A minibinder against a CheW-like domain

The starting design is a 75-residue minibinder that lays four beta strands against its target, a CheW-like domain-containing protein from Rhodobacterales. All structures and binding outcomes described here are computed predictions rather than measurements.

Starting design: GNNYGMKFVIRKGKGYYKVFVETKRIDDKKLLKKLIEEDLKEEDFKDKKSVKIIYMEIYIEEKDKIKALVKIKVN

Target: MLLIFRLEGESFGVSVDSVQEILDPQDPTPVPNADPFAYGLINVRGVVVPVIDVRRRLRMAPVDRKDTTRMIVLEHEIDGKMTKLAFSADAVDTVIEADLTALEKVPDLGASWPQSYLRGAIRRDDDLVVLLDTQTLFAPVMQSTAA

Predicted structure:
């Protein structure tokens, strides 16, 4: 099962198993001397959660907040610990069933999305849904801090 | 069942269940919570004593539909 959301007019998906919260947007508190992956912090009911700039990692332009904008909080096991991270989506769509054994390669649509952050694509009617590799999106944070 | 066409995607968490809810629009949020609890108890947790929403986040609220992420405790 995938949660479908939009970034810059394109449909993306993540596993619902990793989704912890879907919140109204917050302005992240900037982090001095920011690592490329952690561009700010938000408060999720008293817990401080790093915000990943997924648009920048996908080489997308920043966008202004819309009425549809949502903050998605994910939780992943990283180095044996459950870690929460958040990102902003232009809109949240729906939850779909998907066969992850039948992922296609992401087509070269002229976009320069780094392939290491993508697990593949699935077709949904007339739409292409690109799966994010959220483990890889977060892993540079953990590997960077270990150096 | 009810006439709101409620659909649930249920995932087990630590000490709770995570439920993605899609339904026709229900303006009364107390009624929405009650119907979600009743439908989950009746259809997915028949063998349990109770279903209680401990947290609800509505991330889509449109003229014809609501989509929410809820966390429930089941006894």
């Amino acid at each position: 099962m995938l949660l479908i959301f939009r970034l810059e007019g394109e449909s993306f998906g993540v596993s619902v198993d990793s989704v912890q919260e879907i919140l109204d947007p917050q302005d992240p508190t900037p982090v001095p001397n920011a690592d490329p992956f952690a561009y700010g912090l938000i408060n999720v009911r008293g817990v401080v959660v790093p915000v990943i700039d997924v648009r920048r990692r996908l080489r997308m332009a920043p966008v202004d907040r819309k009425d549809t904008t949502r903050m998605i909080v994910l939780e992943h096991e990283i180095d044996g610990k459950m870690t929460k991270l958040a990102f902003s989506a232009d809109a949240v769509d729906t939850v779909i069933e998907a066969d992850l054994t039948a992922l296609e390669k992401v087509p070269d649509l002229g976009a320069s999305w780094p392939q290491s952050y993508l697990r593949g694509a699935i077709r949904r009617d007339d739409d292409l849904v690109v799966l994010l590799d959220t483990q890889t999106l977060f892993a540079p944070v953990m590997q960077s801090t270990a150096a | 069942g009810n006439n709101y066409g409620m659909k649930f995607v249920i995932r087990k968490g630590k000490g709770y269940y995570k439920v993605f809810v899609e339904t026709k629009r229900i303006d009364d949020k107390k009624l929405l919570k009650k119907l979600i609890e009743e439908d989950l108890k009746e259809e997915d947790f028949k063998d349990k004593k109770s279903v209680k929403i401990i947290y609800m986040e509505i991330y889509i609220e449109e003229k014809d539909k609501i989509k929410a992420l809820v966390k429930i405790k089941v006894n």

On binder strand 1, V9 touches target M1 and V95, and R11 pairs with target D17. On strand 2, K18 hydrogen-bonds to the target backbone, while F20 rests against target valines. Strand 3 sets Y55 and E57 beside target R45, and Y59 on target I22 and V92. Strand 4 brings K67 to target D93, and L69 and K71 to target E21. Each candidate is made from the best design so far, called the parent.

1. The candidate changes R to E at position 11 and Y to L at position 59, and is strongly disfavored by the calculation. In the parent, R11 forms a salt bridge with target D17, and Y59 covers target I22 and V92. No reliable pose emerges for the candidate. Glutamate may repel D17 and leucine may cover less surface, but the two effects cannot be separated.

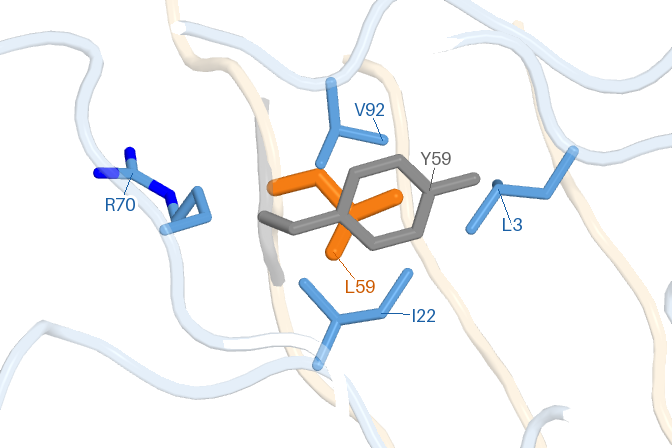
Y to L at position 59, with the old side chain gray, the new one orange, and target L3, I22, R70 and V92 blue. Dashes in these pictures mark polar contacts in a single prediction; the text counts only contacts that most of the models share.

2. Substituting K to L at both positions 67 and 71 is expected to reduce affinity sharply. These strand 4 lysines hydrogen-bond to the backbone of target D93 and Q20, respectively, and K71 also pairs with target E21. Leucine side chains can do neither, a plausible cause, although the new complex is too uncertain to inspect.

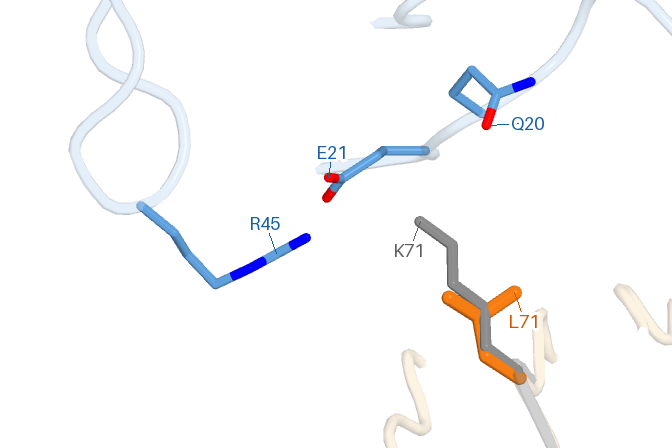
K to L at position 71, laid onto the parent's pose beside target Q20, E21 and R45.

3. With R to K at position 11 and Y to L at position 59, the design is expected to be a much weaker binder. It has no dependable pose. Lysine keeps the charge that pairs with target D17, so charge reversal cannot be the explanation here. The loss may come from removing arginine's broad, hydrogen-bonding tip, the ring over target I22 and V92, or both.

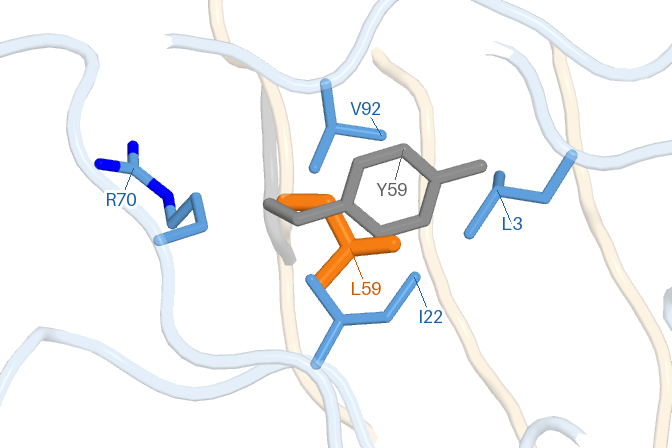
Y to L at position 59, overlaid on the parent's pose with target L3, I22, R70 and V92.

4. The calculation strongly disfavors R to Q at position 11 combined with E to V at position 22. Glutamine lacks the charge for a salt bridge with target D17. Valine, on strand 2, cannot reproduce the hydrogen bonds from E22 to target T94 and the V95 backbone. Either loss could matter, and the candidate's own contacts are unresolved.

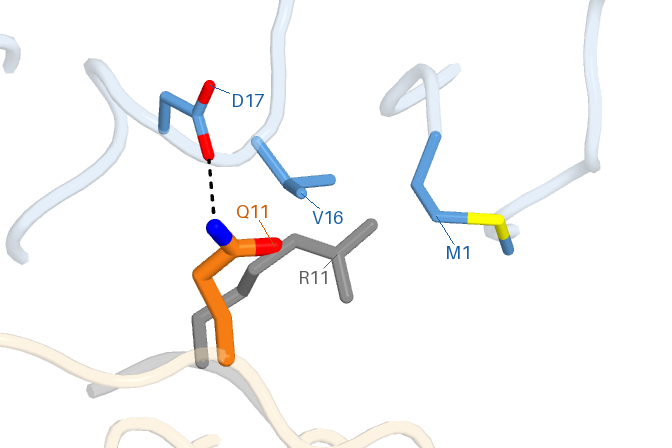
R to Q at position 11, near target M1, V16 and D17.

5. V to I at position 21 is expected to leave affinity about the same. Neither side chain at this strand 2 site keeps a contact with the target. Side chains alternate faces along a strand, so this one probably points away from the surface that binder F20 and E22 engage. The parent is retained.

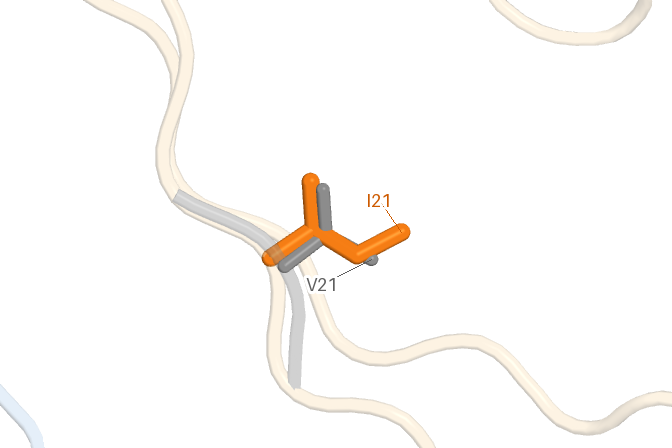
V to I at position 21, with no target residue close enough to be drawn.

6. Y to M at position 59 and K to Q at position 67 together are expected to reduce affinity greatly. A flexible chain replaces the ring on target I22 and V92, and a neutral amide replaces the amine bonded to the target D93 backbone. Both could loosen the fit, but no trustworthy pose is available to show it.

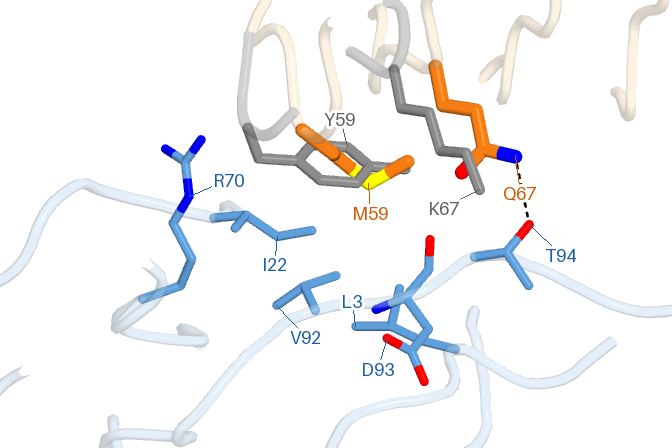
Y to M at position 59 and K to Q at position 67, with target I22, V92, D93 and T94.

7. The pairing of Y to M at position 55 and Y to H at position 59 is neither favored nor disfavored by the calculation. M55 leans on target R45 as the tyrosine does. H59 keeps the contacts with target I22 and V92 and the backbone hydrogen bond to target R70, and also lies against R70. A smaller aromatic ring apparently serves here, though neither substitution is carried forward.

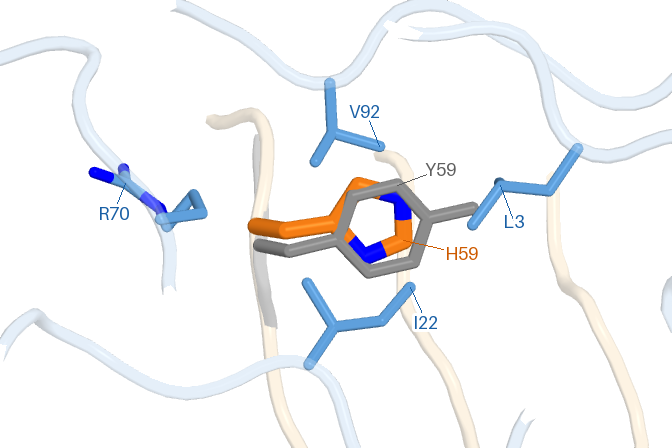
Y to H at position 59, among target L3, I22, R70 and V92.

8. A candidate with E to T at position 57 and Y to L at position 59 is expected to be a weaker binder. The parent's E57 pairs with target R45 and bonds to the target I22 backbone, while sitting near the like charge of target E21. Threonine would remove both the attraction and the repulsion, but its placement is uncertain. Every disfavored candidate carrying L59 has another substitution, so the missing ring remains only a suspect.

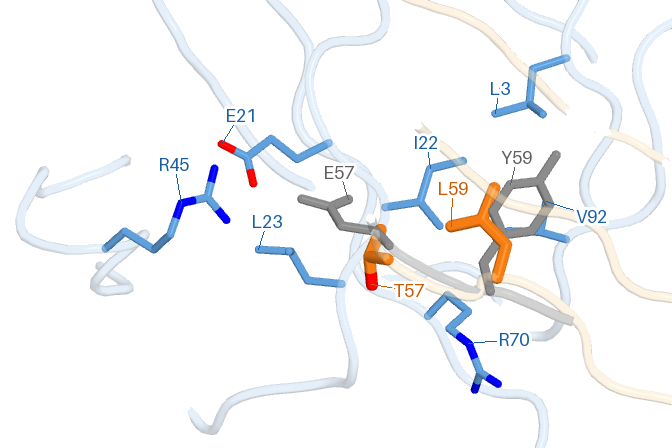
Y to L at position 59 and E to T at position 57, laid onto the parent's pose near target E21, I22, R45 and V92.

9. On its own, F to L at position 20 is strongly disfavored by the calculation. F20 sits against target V16, V19 and V95, and with leucine the binder has no well-defined placement. Both residues are hydrophobic, which suggests that this patch needs the size or flat shape of the ring.

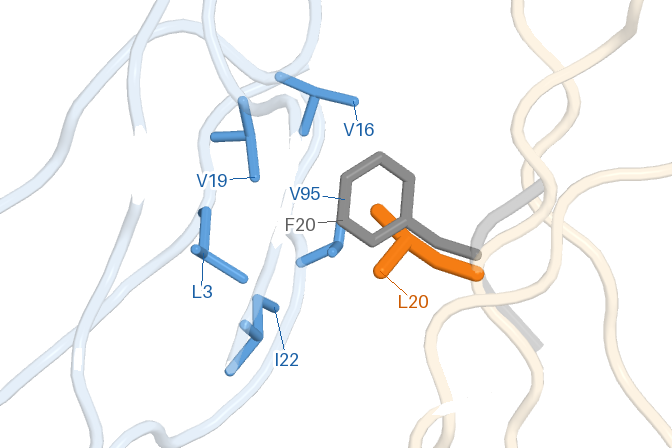
F to L at position 20, facing target L3, V16, V19, I22 and V95.

10. V to I at position 9 plus L to R at position 69 is expected to give a far weaker binder. In the parent, V9 touches target M1 and V95, and L69 lies along target E21. Arginine could in principle pair with that glutamate, but no credible pose supports this. Added bulk at either site may crowd the interface.

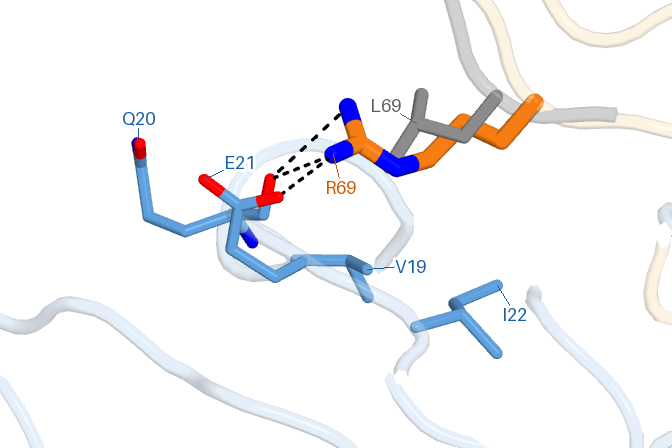
L to R at position 69, beside target V19, Q20, E21 and I22.

11. I to N at position 60 is expected to enhance affinity. The strand 3 isoleucine only grazes target V92 and D93, whereas asparagine hydrogen-bonds to the backbone of both. Its amide probably satisfies polar groups that a hydrocarbon cannot. Elsewhere, binder Y55 gains contacts with target E21 and I22, and binder K67 with target T94, while the hydrogen bonds from E22 to target T94 and from Y59 to target R70 disappear. This candidate becomes the parent.

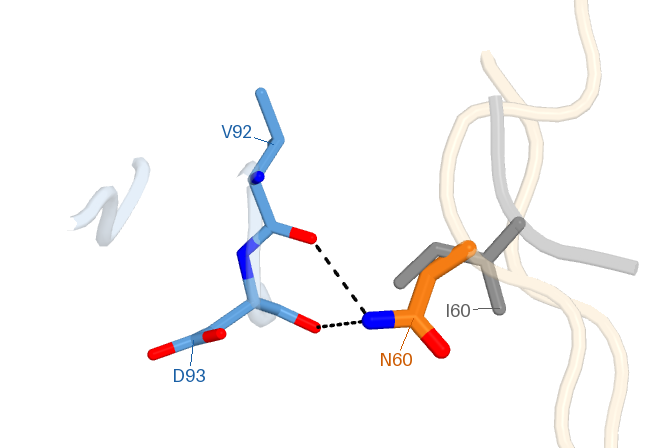
I to N at position 60, beside target V92 and D93.

12. The calculation is essentially indifferent to Y to F at position 59. Both rings rest on target I22 and V92, suggesting that the hydroxyl adds little on this nonpolar patch. The parent keeps Y59.

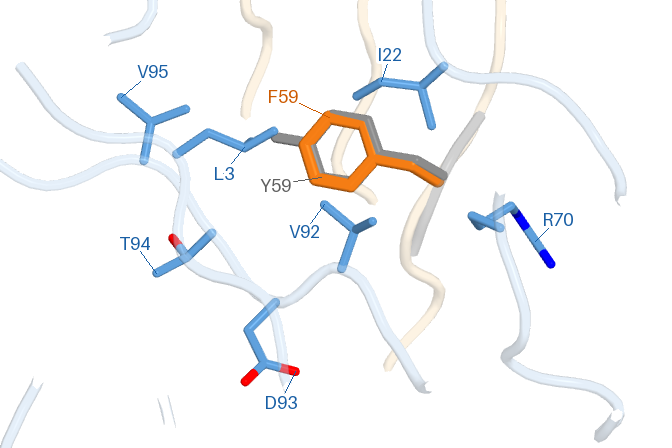
Y to F at position 59, with target L3, I22, R70 and V92 through V95.

13. With E to S at position 57 and K to R at position 67, the candidate is expected to be a stronger binder. In the current parent, E57 lies against target I22 and L23, close to the negative charge of target D24. Serine removes that likely repulsion and hydrogen-bonds to the I22 backbone. R67 stays against target T94 and bonds to it, where K67 bonds to the target D93 backbone. Either substitution may be responsible, and both pass into the new parent.

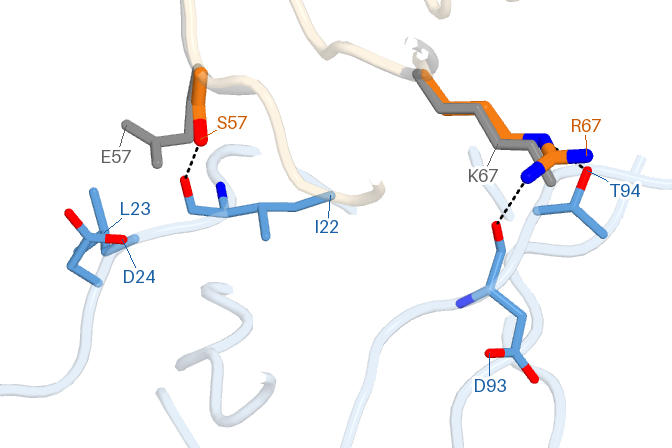
K to R at position 67 and E to S at position 57, with target I22, L23, D24, D93 and T94.

14. Two reversions, N to I at position 60 and R to K at position 67, are expected to reduce affinity steeply. K67 still hydrogen-bonds to target D93 and T94, but I60 gives up the bonds to the target V92 and D93 backbone. Contacts regained by binder V9, R11 and E22 evidently do not compensate. Candidate 11 points to the asparagine as a likely part of the loss, though the arginine may also contribute.

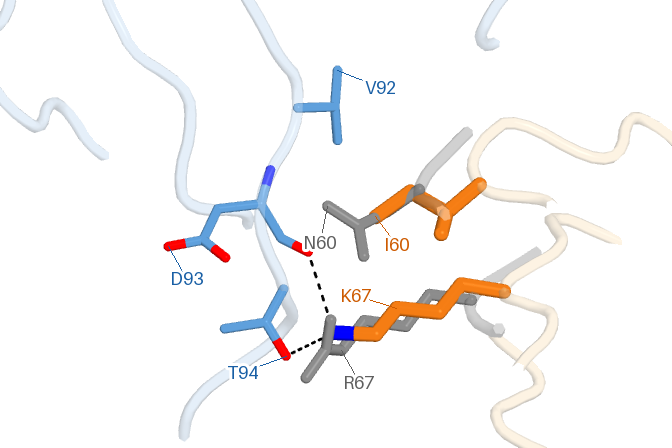
R to K at position 67 and N to I at position 60, near target V92, D93 and T94.

15. T to S at position 23 together with Y to R at position 55 is favored by the calculation. Position 23, on strand 2, has no lasting target contact in either form. Y55 touches target E21 and bonds to the target I22 backbone; R55 instead forms a salt bridge with E21 and lies against target R45, despite their like charges. The salt bridge is a plausible source of the gain, but it is not tested alone. Both substitutions are carried forward.

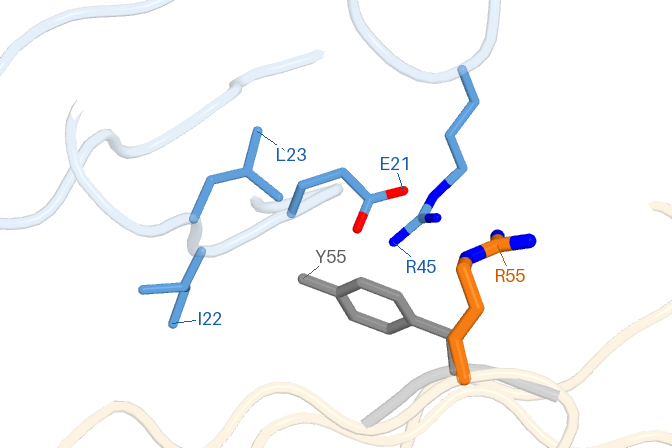
Y to R at position 55, among target E21, I22, L23 and R45.

16. Changing K to V at position 18 and L to H at position 69 is expected to yield a much weaker binder. K18 hydrogen-bonds to the backbone of target V16, D17 and V19, around a short helical turn, while valine just brushes V19. H69 keeps leucine's contacts with target E21 and I22. Binder K71 also loses its bond to target Q20, although binder I58 gains a backbone bond to target R70. Removal of the K18 amine looks like the main cost, but histidine cannot be cleared.

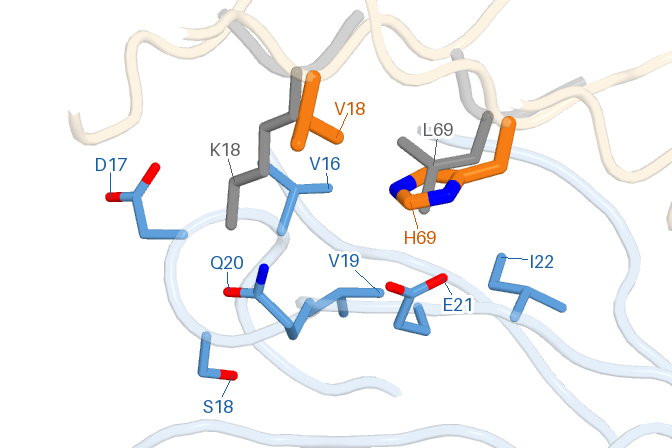
L to H at position 69 and K to V at position 18, along target V16 through I22.

17. K to Y at position 71 makes little difference to predicted affinity. Tyrosine keeps the hydrogen bond to the target Q20 backbone but drops the salt bridge with target E21. Binder Y59 regains its backbone bond to target R70, while binder Y16 and S57 lose their bonds to target Q20 and I22. The salt bridge seems dispensable in this setting, and the parent stays as it is.

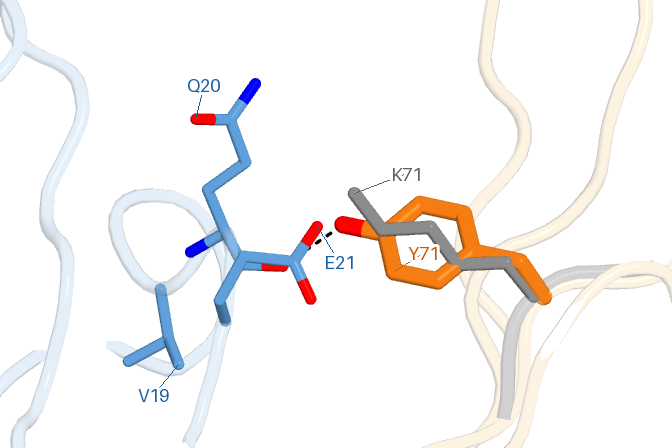
K to Y at position 71, beside target V19, Q20 and E21.

18. The calculation disfavors R to K at position 55 with N to R at position 60. K55 still pairs with target E21 and remains near the charge of target R45, but no longer rests against it. R60 trades the backbone bonds at target V92 and D93 for a salt bridge with D93, and binder Y59 loses contact with target L3. The new charge pair may be a poor exchange for those bonds, although either site could account for the result.

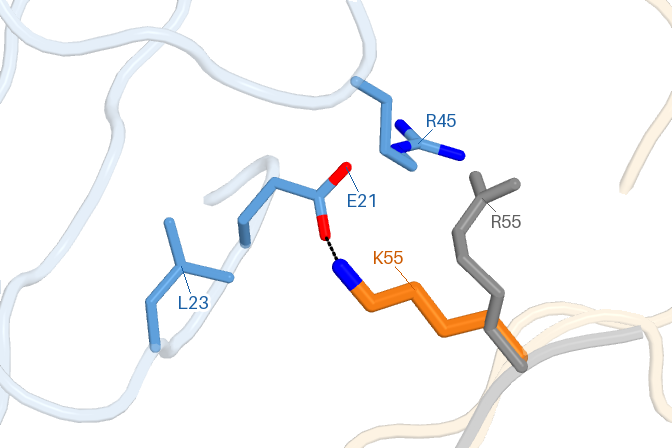
R to K at position 55, with target E21, L23 and R45.

19. F to W at position 20 and E to V at position 22 are together expected to reduce affinity. Tryptophan retains the contacts with target L3, V16, V19 and V95 and also reaches target I22. E22 by now only skims target T94, and valine makes no persistent contact. Binder N60 loses its bond to the target D93 backbone, so the larger ring may shift the sheet. However, V22 also appears in the disfavored candidate 4 and may carry a cost of its own.

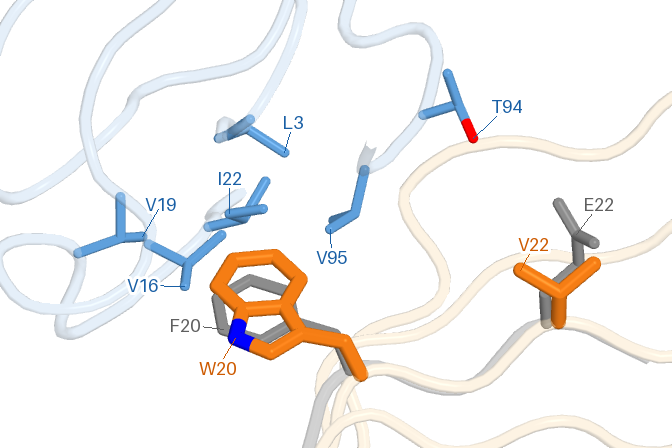
F to W at position 20 and E to V at position 22, with target L3, V16, V19, I22, T94 and V95.

The best design overall is candidate 15, which has a confidently predicted interface and is expected to be a far stronger binder than the start. It carries T to S at position 23, Y to R at position 55, E to S at position 57, I to N at position 60 and K to R at position 67.

Final design: GNNYGMKFVIRKGKGYYKVFVESKRIDDKKLLKKLIEEDLKEEDFKDKKSVKIIRMSIYNEEKDKIRALVKIKVN

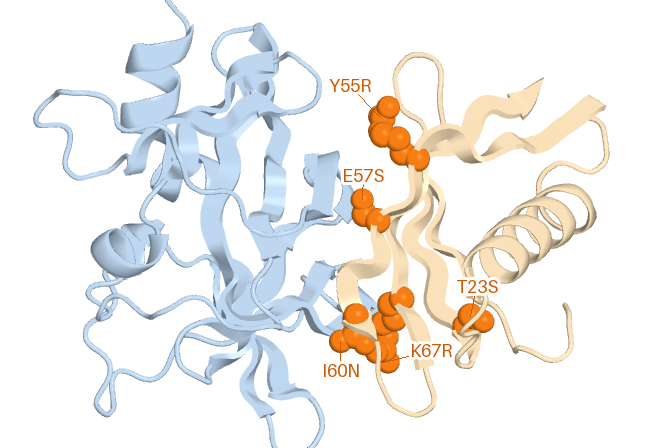
The whole final complex, with the target pale blue, the binder pale orange and the side chains that differ from the start as orange spheres.

Against this target, the predictions favor two aromatic anchors surrounded by side chains that hydrogen-bond to the target backbone. Binder position 20 prefers phenylalanine on target L3, V16, V19 and V95. Position 59 accepts tyrosine, phenylalanine or, in the one pairing tried, histidine over target I22 and V92. Among the polar residues, the clearest case is N60, bonding to the backbone of target V92 and D93. Binder K18, S57, R67 and K71 also reach backbone groups, with tyrosine tolerated at 71. The favored design pairs R11 with target D17 and R55 with target E21, and keeps V9 and L69 as modest nonpolar contacts, though support for these comes from combined substitutions.

The predictions argue most directly against leucine at 20 and isoleucine at 60. Paired substitutions also counsel against a nonaromatic residue at 59, a short hydrophobic one at 18, tryptophan at 20, valine at 22, replacing R11, removing the positive charge at 67, or leaving an acid at 57 near target D24.